# Swapping side chains on a minibinder for a response regulatory domain

The binder covers a patch of helices and loops, hydrophobic in the middle and charged around the rim, on a response regulatory domain-containing protein from Verrucomicrobiota. The structures are models, and every effect on binding is predicted from them, not measured.

Target: MKRKSHILAVDDEPIIGESIAFLLEAPHRKVVVASDGQQALALAAKEKFDIVITDHRMPRSGGLELVKKLRQRNYNGKIVILSAYLSPENIGTYEELAVDEVVGKPFDSTELRDIIADLEEEIDEAI

Starting binder: MTIKEKIIAAFVEAFDELQRLGVLKNNPSLPRYARKYYKKEYKKVKKKLEKLLKKLLEIKKEE

Here is the predicted structure of the unmutated complex.
């Protein structure tokens, strides 16, 4: 029996987060959606997530701030960043925070599904 | 293709287009008139995507 994969998708546009959750839906997955970094942190405090997918740009507190706080709170799972543009400085900082994937916008649904599947395989192999 | 499969295909196409328009509407290298055009198109595609997702979620509930 395949292990349950618990995914948190963070995006300030509800239709985007809900669309990602639909695209990733599978019997072995539970996808939870958060609308900002504060909600994402609250959810991560209550549930153990294997993968966090976050937009880089969000109002008030972006993906970089979220990732910093997740790592500070000992979130050790996988992190995927969705971004249209990252400066070399942002890329370097995400690397220091052990971000696992950076996905350029626009991405197609197949690309995202494949990335998530690959990360799930990495998690399963580490067990 | 089944009706569900056609709706899924339309959903994927709309989601991909919404992302493309999202990048264009925020591209500072484009003149303001072009960004306003892409913002208008973004709103149209967003409404389409919302309707398609609602249909798909309704179909899922009945399965």
């Amino acid at each position: 029996m395949k292990r349950k994969s618990h995914i948190l998708a963070v995006d300030d546009e509800p239709i985007i987060g809900e669309s990602i959750a639909f695209l990733l839906e599978a019997p072995h997955r539970k996808v939870v959606v958060a609308s900002d970094g504060q909600q994402a942190l609250a959810l991560a405090a209550k549930e153990k997530f294997d993968i966090v997918i976050t937009d880089h740009r969000m109002p008030r507190s972006g993906g970089l701030e979220l990732v910093k706080k997740l790592r500070q709170r000992n979130y050790n799972g996988k992190i995927v960043i969705l971004s249209a543009y990252l400066s070399p400085e942002n890329i370097g900082t995400y690397e220091e925070l052990a971000v696992d994937e950076v996905v350029g916008k626009p991405f197609d649904s197949t690309e995202l599904r494949d990335i998530i599947a690959d990360l799930e395989e990495e998690i399963d192999e580490a067990i | 293709m089944t009706i569900k499969e056609k709706i899924i295909a339309a959903f994927v196409e709309a989601f991909d287009e919404l992302q493309r328009l999202g990048v264009l509407k925020n591209n500072p290298s484009l003149p303001r008139y072009a960004r306003k055009y892409y913002k208008k198109e973004y709103k149209k595609v967003k409404k389409k995507l919302e309707k398609l997702l609602k249909k798909l979620l309704e179909i899922k509930k009945e399965e």

Every swap is in the binder. Each mutant is compared with the parent, the best design so far.

## p.Gln19Phe/p.Lys60His

What happens when aromatic rings replace these polar side chains? Predicted affinity is lower. In the binder's first helix, Phe19 lies against target Ile16, Lys105 and Phe107, but cannot make Gln19's hydrogen bond to the Phe107 backbone. In the second, His60 gives up the salt bridge to target Glu25. Either loss could matter.

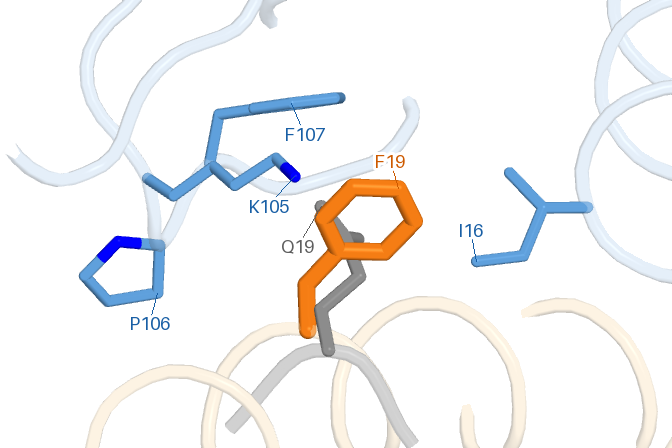
The p.Gln19Phe swap, old side chain gray and new orange, with target Ile16, Lys105, Pro106 and Phe107 in blue. Only one of the repeated predictions is pictured each time, with dashes for its possible hydrogen bonds; the text goes by what most predictions agree on, which may be fewer bonds.

## p.Phe15Trp/p.Lys60Met

How does a larger central ring fare alongside an uncharged position 60? The pair is expected to hurt badly. Trp15 keeps Phe15's contacts with target Ile16, Ser19, Leu23 and Phe107 and adds Ile20, but binder Gln19 loses hold of Phe107. Met60 trades the salt bridge for contact with target Phe22.

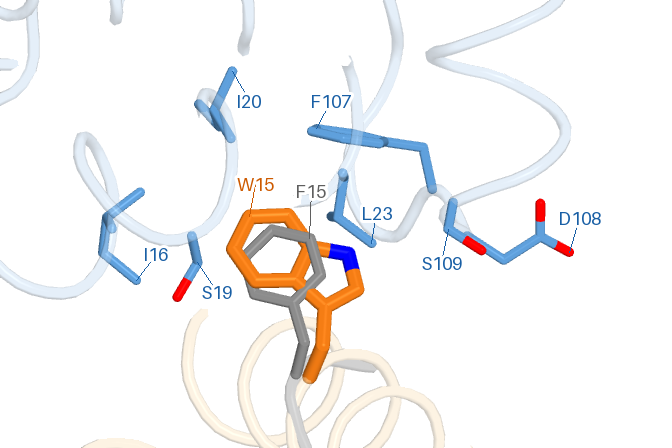
The p.Phe15Trp swap with target Ile16, Ser19, Ile20, Leu23 and Phe107.

## p.Tyr42Asn/p.Leu56Pro

What do these swaps do in the second helix? Predicted affinity falls sharply. In the parent, Tyr42 hydrogen-bonds to target Glu13 and Leu56 rests on target Phe22. The mutant cannot be placed reliably, so its contacts are unknown, though proline may disrupt the helix.

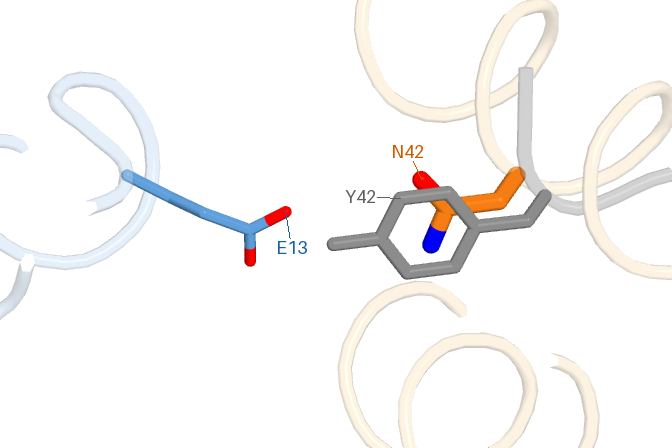
The p.Tyr42Asn swap with target Glu13.

## p.Phe11Met/p.Phe15His

Can methionine and histidine stand in for the first helix's phenylalanines? Predicted affinity is much lower. Met11 still reaches target Ser19, Phe22 and Leu23, whereas His15 keeps only Ser19, suggesting that a polar ring suits this greasy patch poorly. Binder Lys60 also loses target Glu25, although binder Lys4 picks it up.

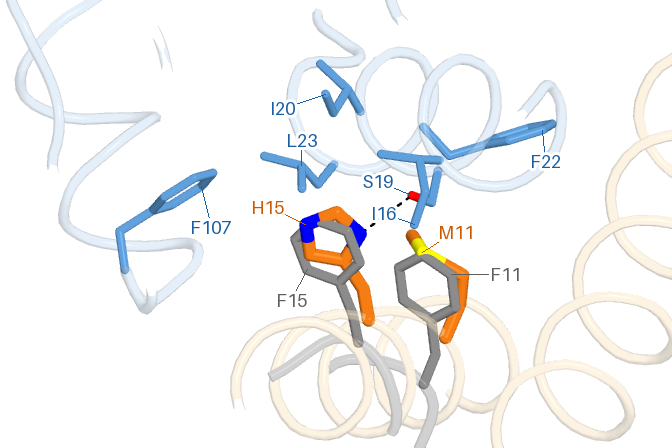
The p.Phe11Met/p.Phe15His swaps with target Ile16, Ser19, Phe22, Leu23 and Phe107.

## p.Leu18His/p.Val23Ala

What follows from reducing hydrophobicity farther along that helix? This is expected to hurt considerably. His18 still meets target Ile16, perhaps a poorer partner for it than for leucine. Position 23 shifts from target Lys105 to Pro106, and binder Gln19 loses its hydrogen bond.

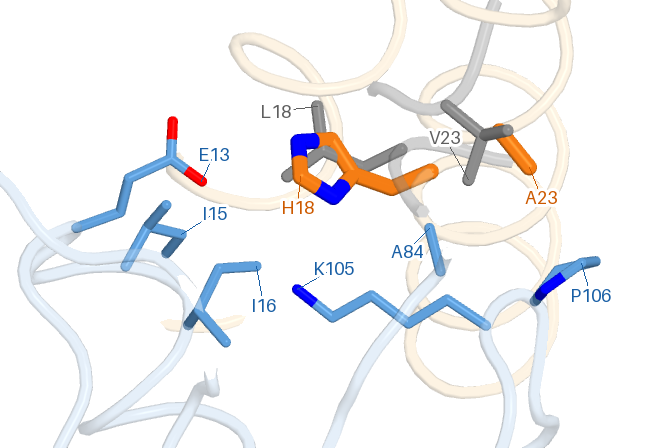
The p.Leu18His/p.Val23Ala swaps with target Ile16, Lys105 and Pro106.

## p.Phe15Trp/p.Lys46His

How does tryptophan do with histidine in the second helix? Predicted affinity drops steeply. Trp15 adds target Ile20 and Ser109, but binder Gln19's hydrogen bond disappears. His46 stays against target Ile15 and, being mostly uncharged, forfeits Lys46's salt bridge to target Glu13.

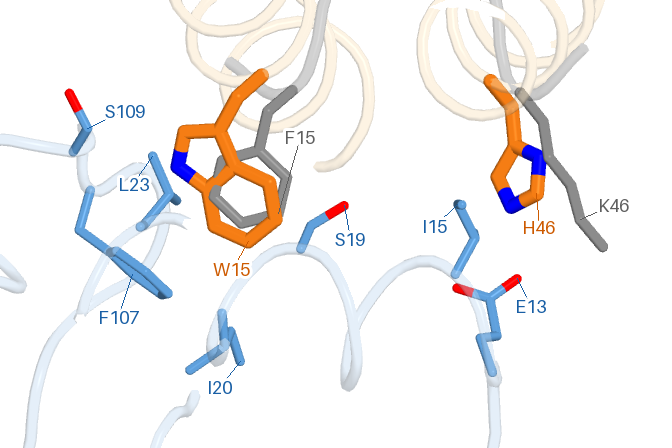
The p.Phe15Trp/p.Lys46His swaps with target Glu13, Ile15, Ile20, Phe107 and Ser109.

## p.Arg20Tyr/p.Val23Ala

What is the effect of these swaps facing the target's loop? Predicted affinity is essentially unchanged. Tyr20 settles on target Pro106, which Arg20 only grazes, and Ala23 retains target Lys105. Binder Gln19 loses its hydrogen bond, so gains and losses may cancel. The parent stays.

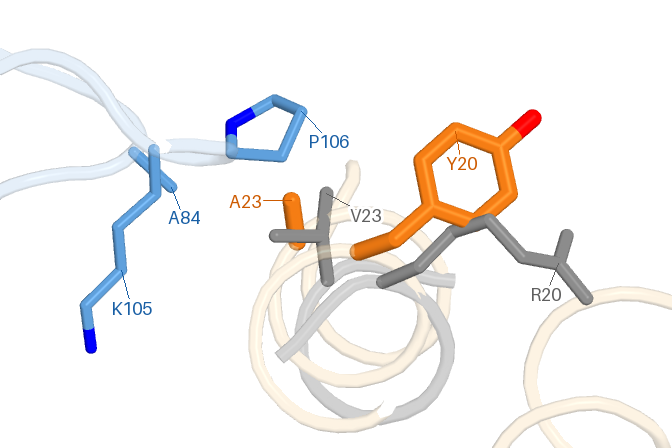
The p.Arg20Tyr/p.Val23Ala swaps with target Ala84, Lys105 and Pro106.

## p.Tyr42Lys/p.Glu50Phe

What comes of a new positive charge and a new ring in the second helix? They are expected to hurt. Lys42 replaces tyrosine's hydrogen bond and packing with a salt bridge to target Glu13, while Phe50 touches target Ile15 as Glu50 does. These contacts do not readily explain the decline.

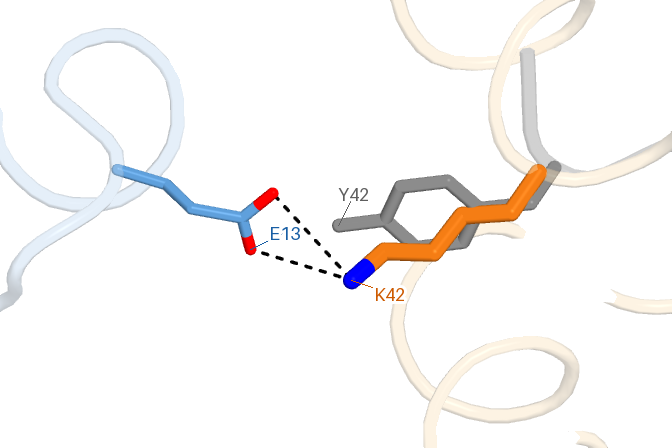
The p.Tyr42Lys swap with target Glu13.

## p.Phe11Gly/p.Phe15Tyr

What if one phenylalanine loses its side chain and the other gains a hydroxyl? Predicted affinity is far lower. Gly11 abandons target Ser19, Phe22 and Leu23, and Tyr15 loses target Ile16. Binder Ile8 reaches Phe22, but probably cannot make up for the missing ring. Glycine may also loosen the helix.

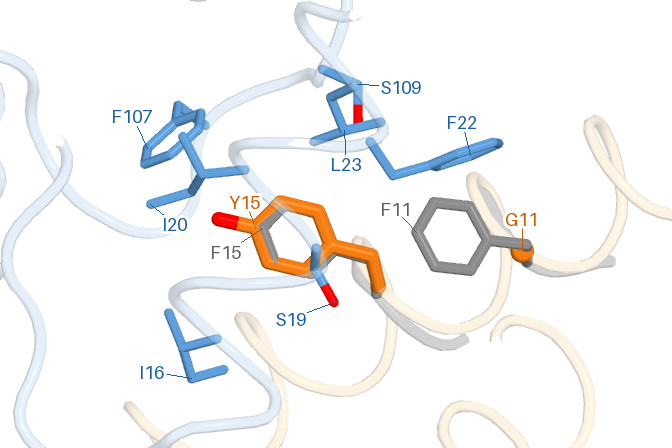
The p.Phe11Gly/p.Phe15Tyr swaps with target Ile16, Ser19, Phe22, Leu23 and Phe107.

## p.Asn26Asp/p.Tyr33Glu

What does adding an acidic residue to each helix do? It is expected to help, and this mutant becomes the parent. Neither position touches the target steadily, before or after. Binder Phe15 gains target Ile20 and binder Val23 gains target Pro106, while Gln19 loses Pro106 and its hydrogen bond. The contacts leave the benefit unexplained; an indirect effect on this lysine-rich binder is possible.

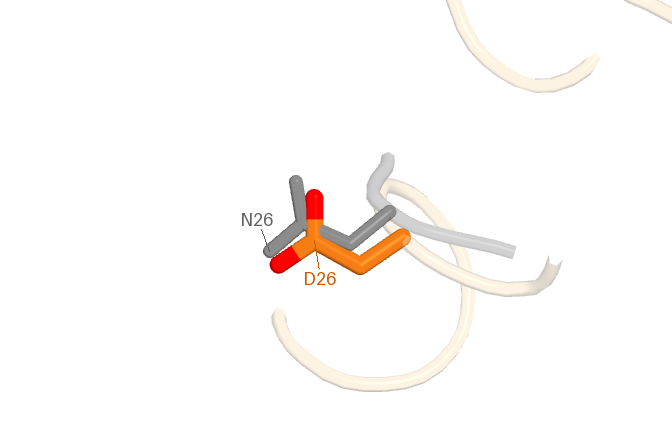
The p.Asn26Asp swap, with no target residue near enough to draw.

## p.Phe15Trp/p.Leu56Asn

How does the new parent take tryptophan together with a polar position 56? Predicted affinity is much lower. Trp15 adds target Ile16 and Ser109, but binder Leu18 and Leu53 lose target Ile16 and Ile15, respectively. Asn56 offers target Phe22 an amide in place of hydrocarbon. Every Trp15 mutant so far does poorly, hinting at crowding, though each carries another swap.

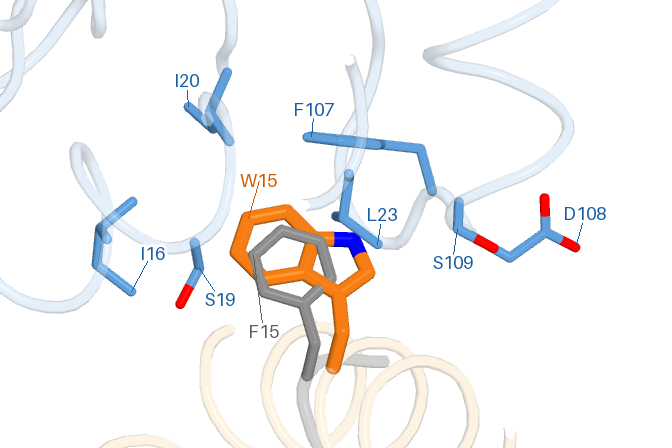
The p.Phe15Trp swap with target Ile16, Ser19, Ile20, Leu23, Phe107 and Ser109.

## p.Phe11Leu/p.Val23Asp

What about leucine and aspartate in the first helix? The combination is expected to hurt severely. Leu11 keeps target Leu23 but misses Ser19 and Phe22. Asp23 holds only Pro106 of valine's target partners Ala84, Lys105 and Pro106, and forms no salt bridge. Lost hydrophobic cover is a plausible cause.

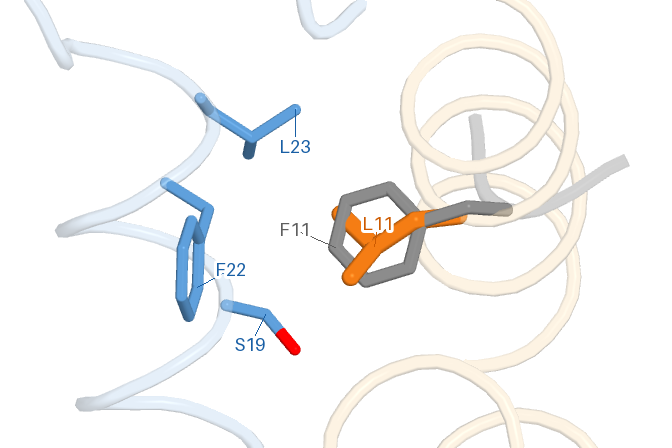
The p.Phe11Leu swap with target Ser19, Phe22 and Leu23.

## p.Phe15Leu/p.Leu18Ile

How do swaps that stay hydrophobic perform? Predicted affinity goes down. Ile18 preserves the contact with target Ile16, but Leu15 touches only target Ser19, losing Ile20, Leu23 and Phe107. Leucine seems too small to span this patch.

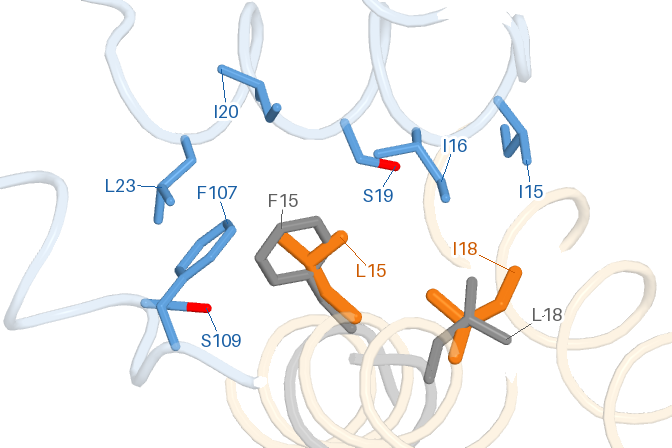
The p.Phe15Leu/p.Leu18Ile swaps with target Ile16, Ser19, Ile20, Leu23 and Phe107.

## p.Lys46Arg/p.Leu49Phe

What happens with larger side chains beside target Ile15? They are expected to hurt a great deal. Arg46 keeps the salt bridge to target Glu13 but leaves Ile15, while Phe49 retains Ile15 and adds target Ser19. Binder Phe15 and Leu18 lose target Ile20 and Ile16, respectively, as though the bulk displaces the first helix.

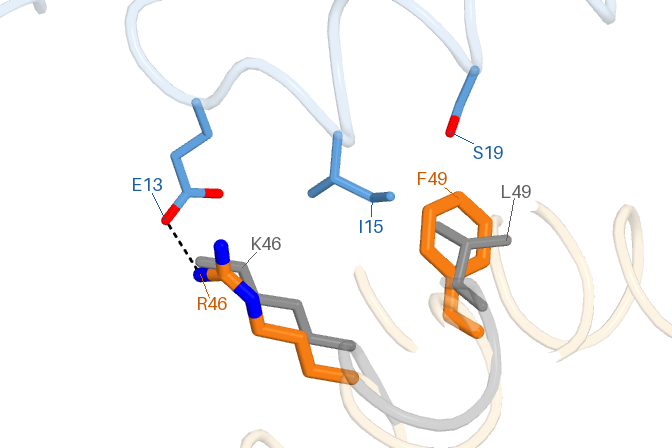
The p.Lys46Arg/p.Leu49Phe swaps with target Glu13, Ile15 and Ser19.

## p.Asp16Val/p.Leu49Phe

How does Phe49 fare with valine in the first helix? Predicted affinity is far lower. Val16 stays against target Asp108 but lacks aspartate's hydrogen bond to the target's Ser109 backbone. Phe49 again adds target Ser19 while binder Phe15 loses target Ile20, making the shared swap a suspect.

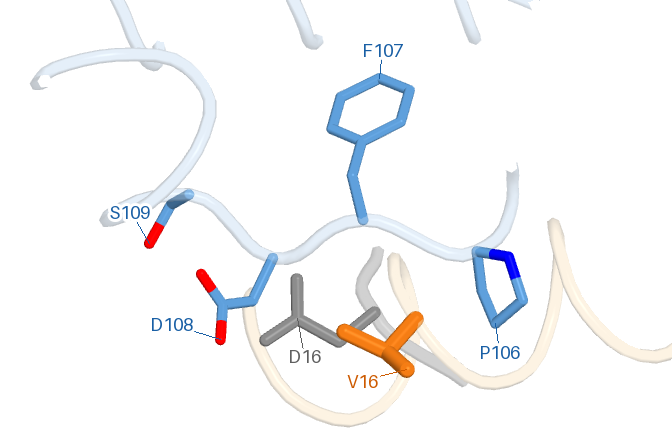
The p.Asp16Val swap with target Pro106, Phe107, Asp108 and Ser109.

## p.Val12Lys/p.Asp16Val

What does Val16 do when paired with lysine one turn away? The pair is expected to help, and is kept. Lys12 rests on target Ser109, which Val12 only brushes, despite the like charge of target Arg113 nearby. Val16 gives up the Ser109 hydrogen bond but adds target Pro106 and removes a negative charge beside Asp108. Binder Gln19 regains its hydrogen bond, and Phe15 regains target Ile16. Neither swap can take sole credit, but Val16's presence here strengthens the case against Phe49.

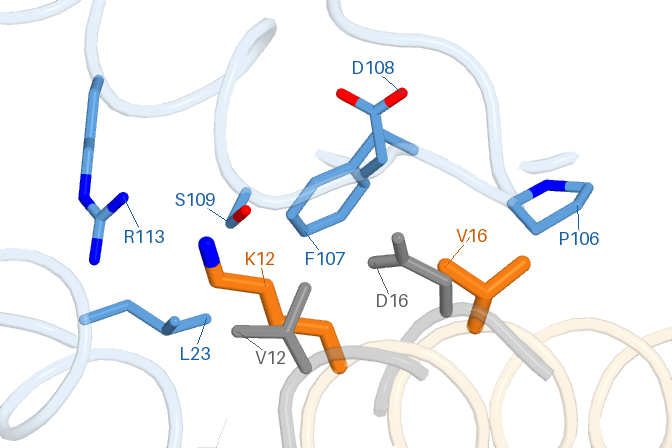
The p.Val12Lys/p.Asp16Val swaps with target Pro106, Asp108, Ser109 and Arg113.

## What the target wants

The best design carries p.Val12Lys/p.Asp16Val/p.Asn26Asp/p.Tyr33Glu. Its interface is modelled with confidence, and its predicted affinity is far higher than the starting binder's.

Final binder: MTIKEKIIAAFKEAFVELQRLGVLKDNPSLPREARKYYKKEYKKVKKKLEKLLKKLLEIKKEE

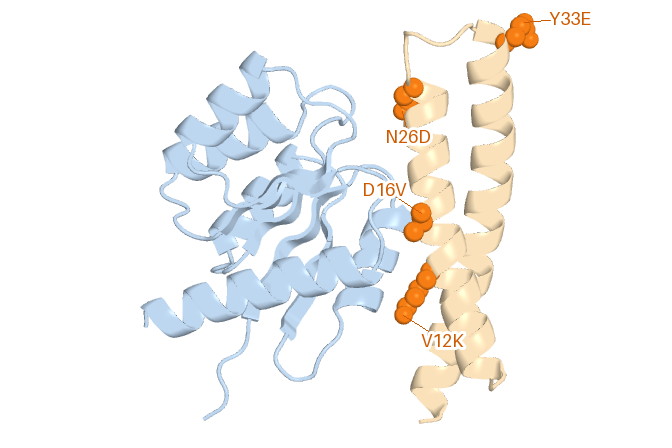
The final complex, target pale blue and binder pale orange, with side chains that differ from the start as orange spheres.

Because all swaps come in pairs, preferences at single positions are inferences. The predictions favor phenylalanine at binder positions 11 and 15, covering target Ile16, Ser19, Ile20, Phe22, Leu23 and Phe107. Around them, they favor binder leucines: Leu18 on target Ile16, Leu49 and Leu53 on Ile15, and Leu56 on Phe22.

At the rim, they favor binder Tyr42 and Lys46 facing target Glu13, Lys60 facing Glu25, and Gln19 by the Phe107 backbone, although its hydrogen bond is not indispensable. Binder Lys12 with Val16 suits the target's Pro106–Ser109 stretch, and Asp26 with Glu33 is favored away from the interface.

The predictions argue against resizing the central rings, putting polar side chains on the hydrophobic patch, adding bulk at binder position 49, and placing proline or glycine within the helices. Extra contacts alone are no guarantee of higher predicted affinity.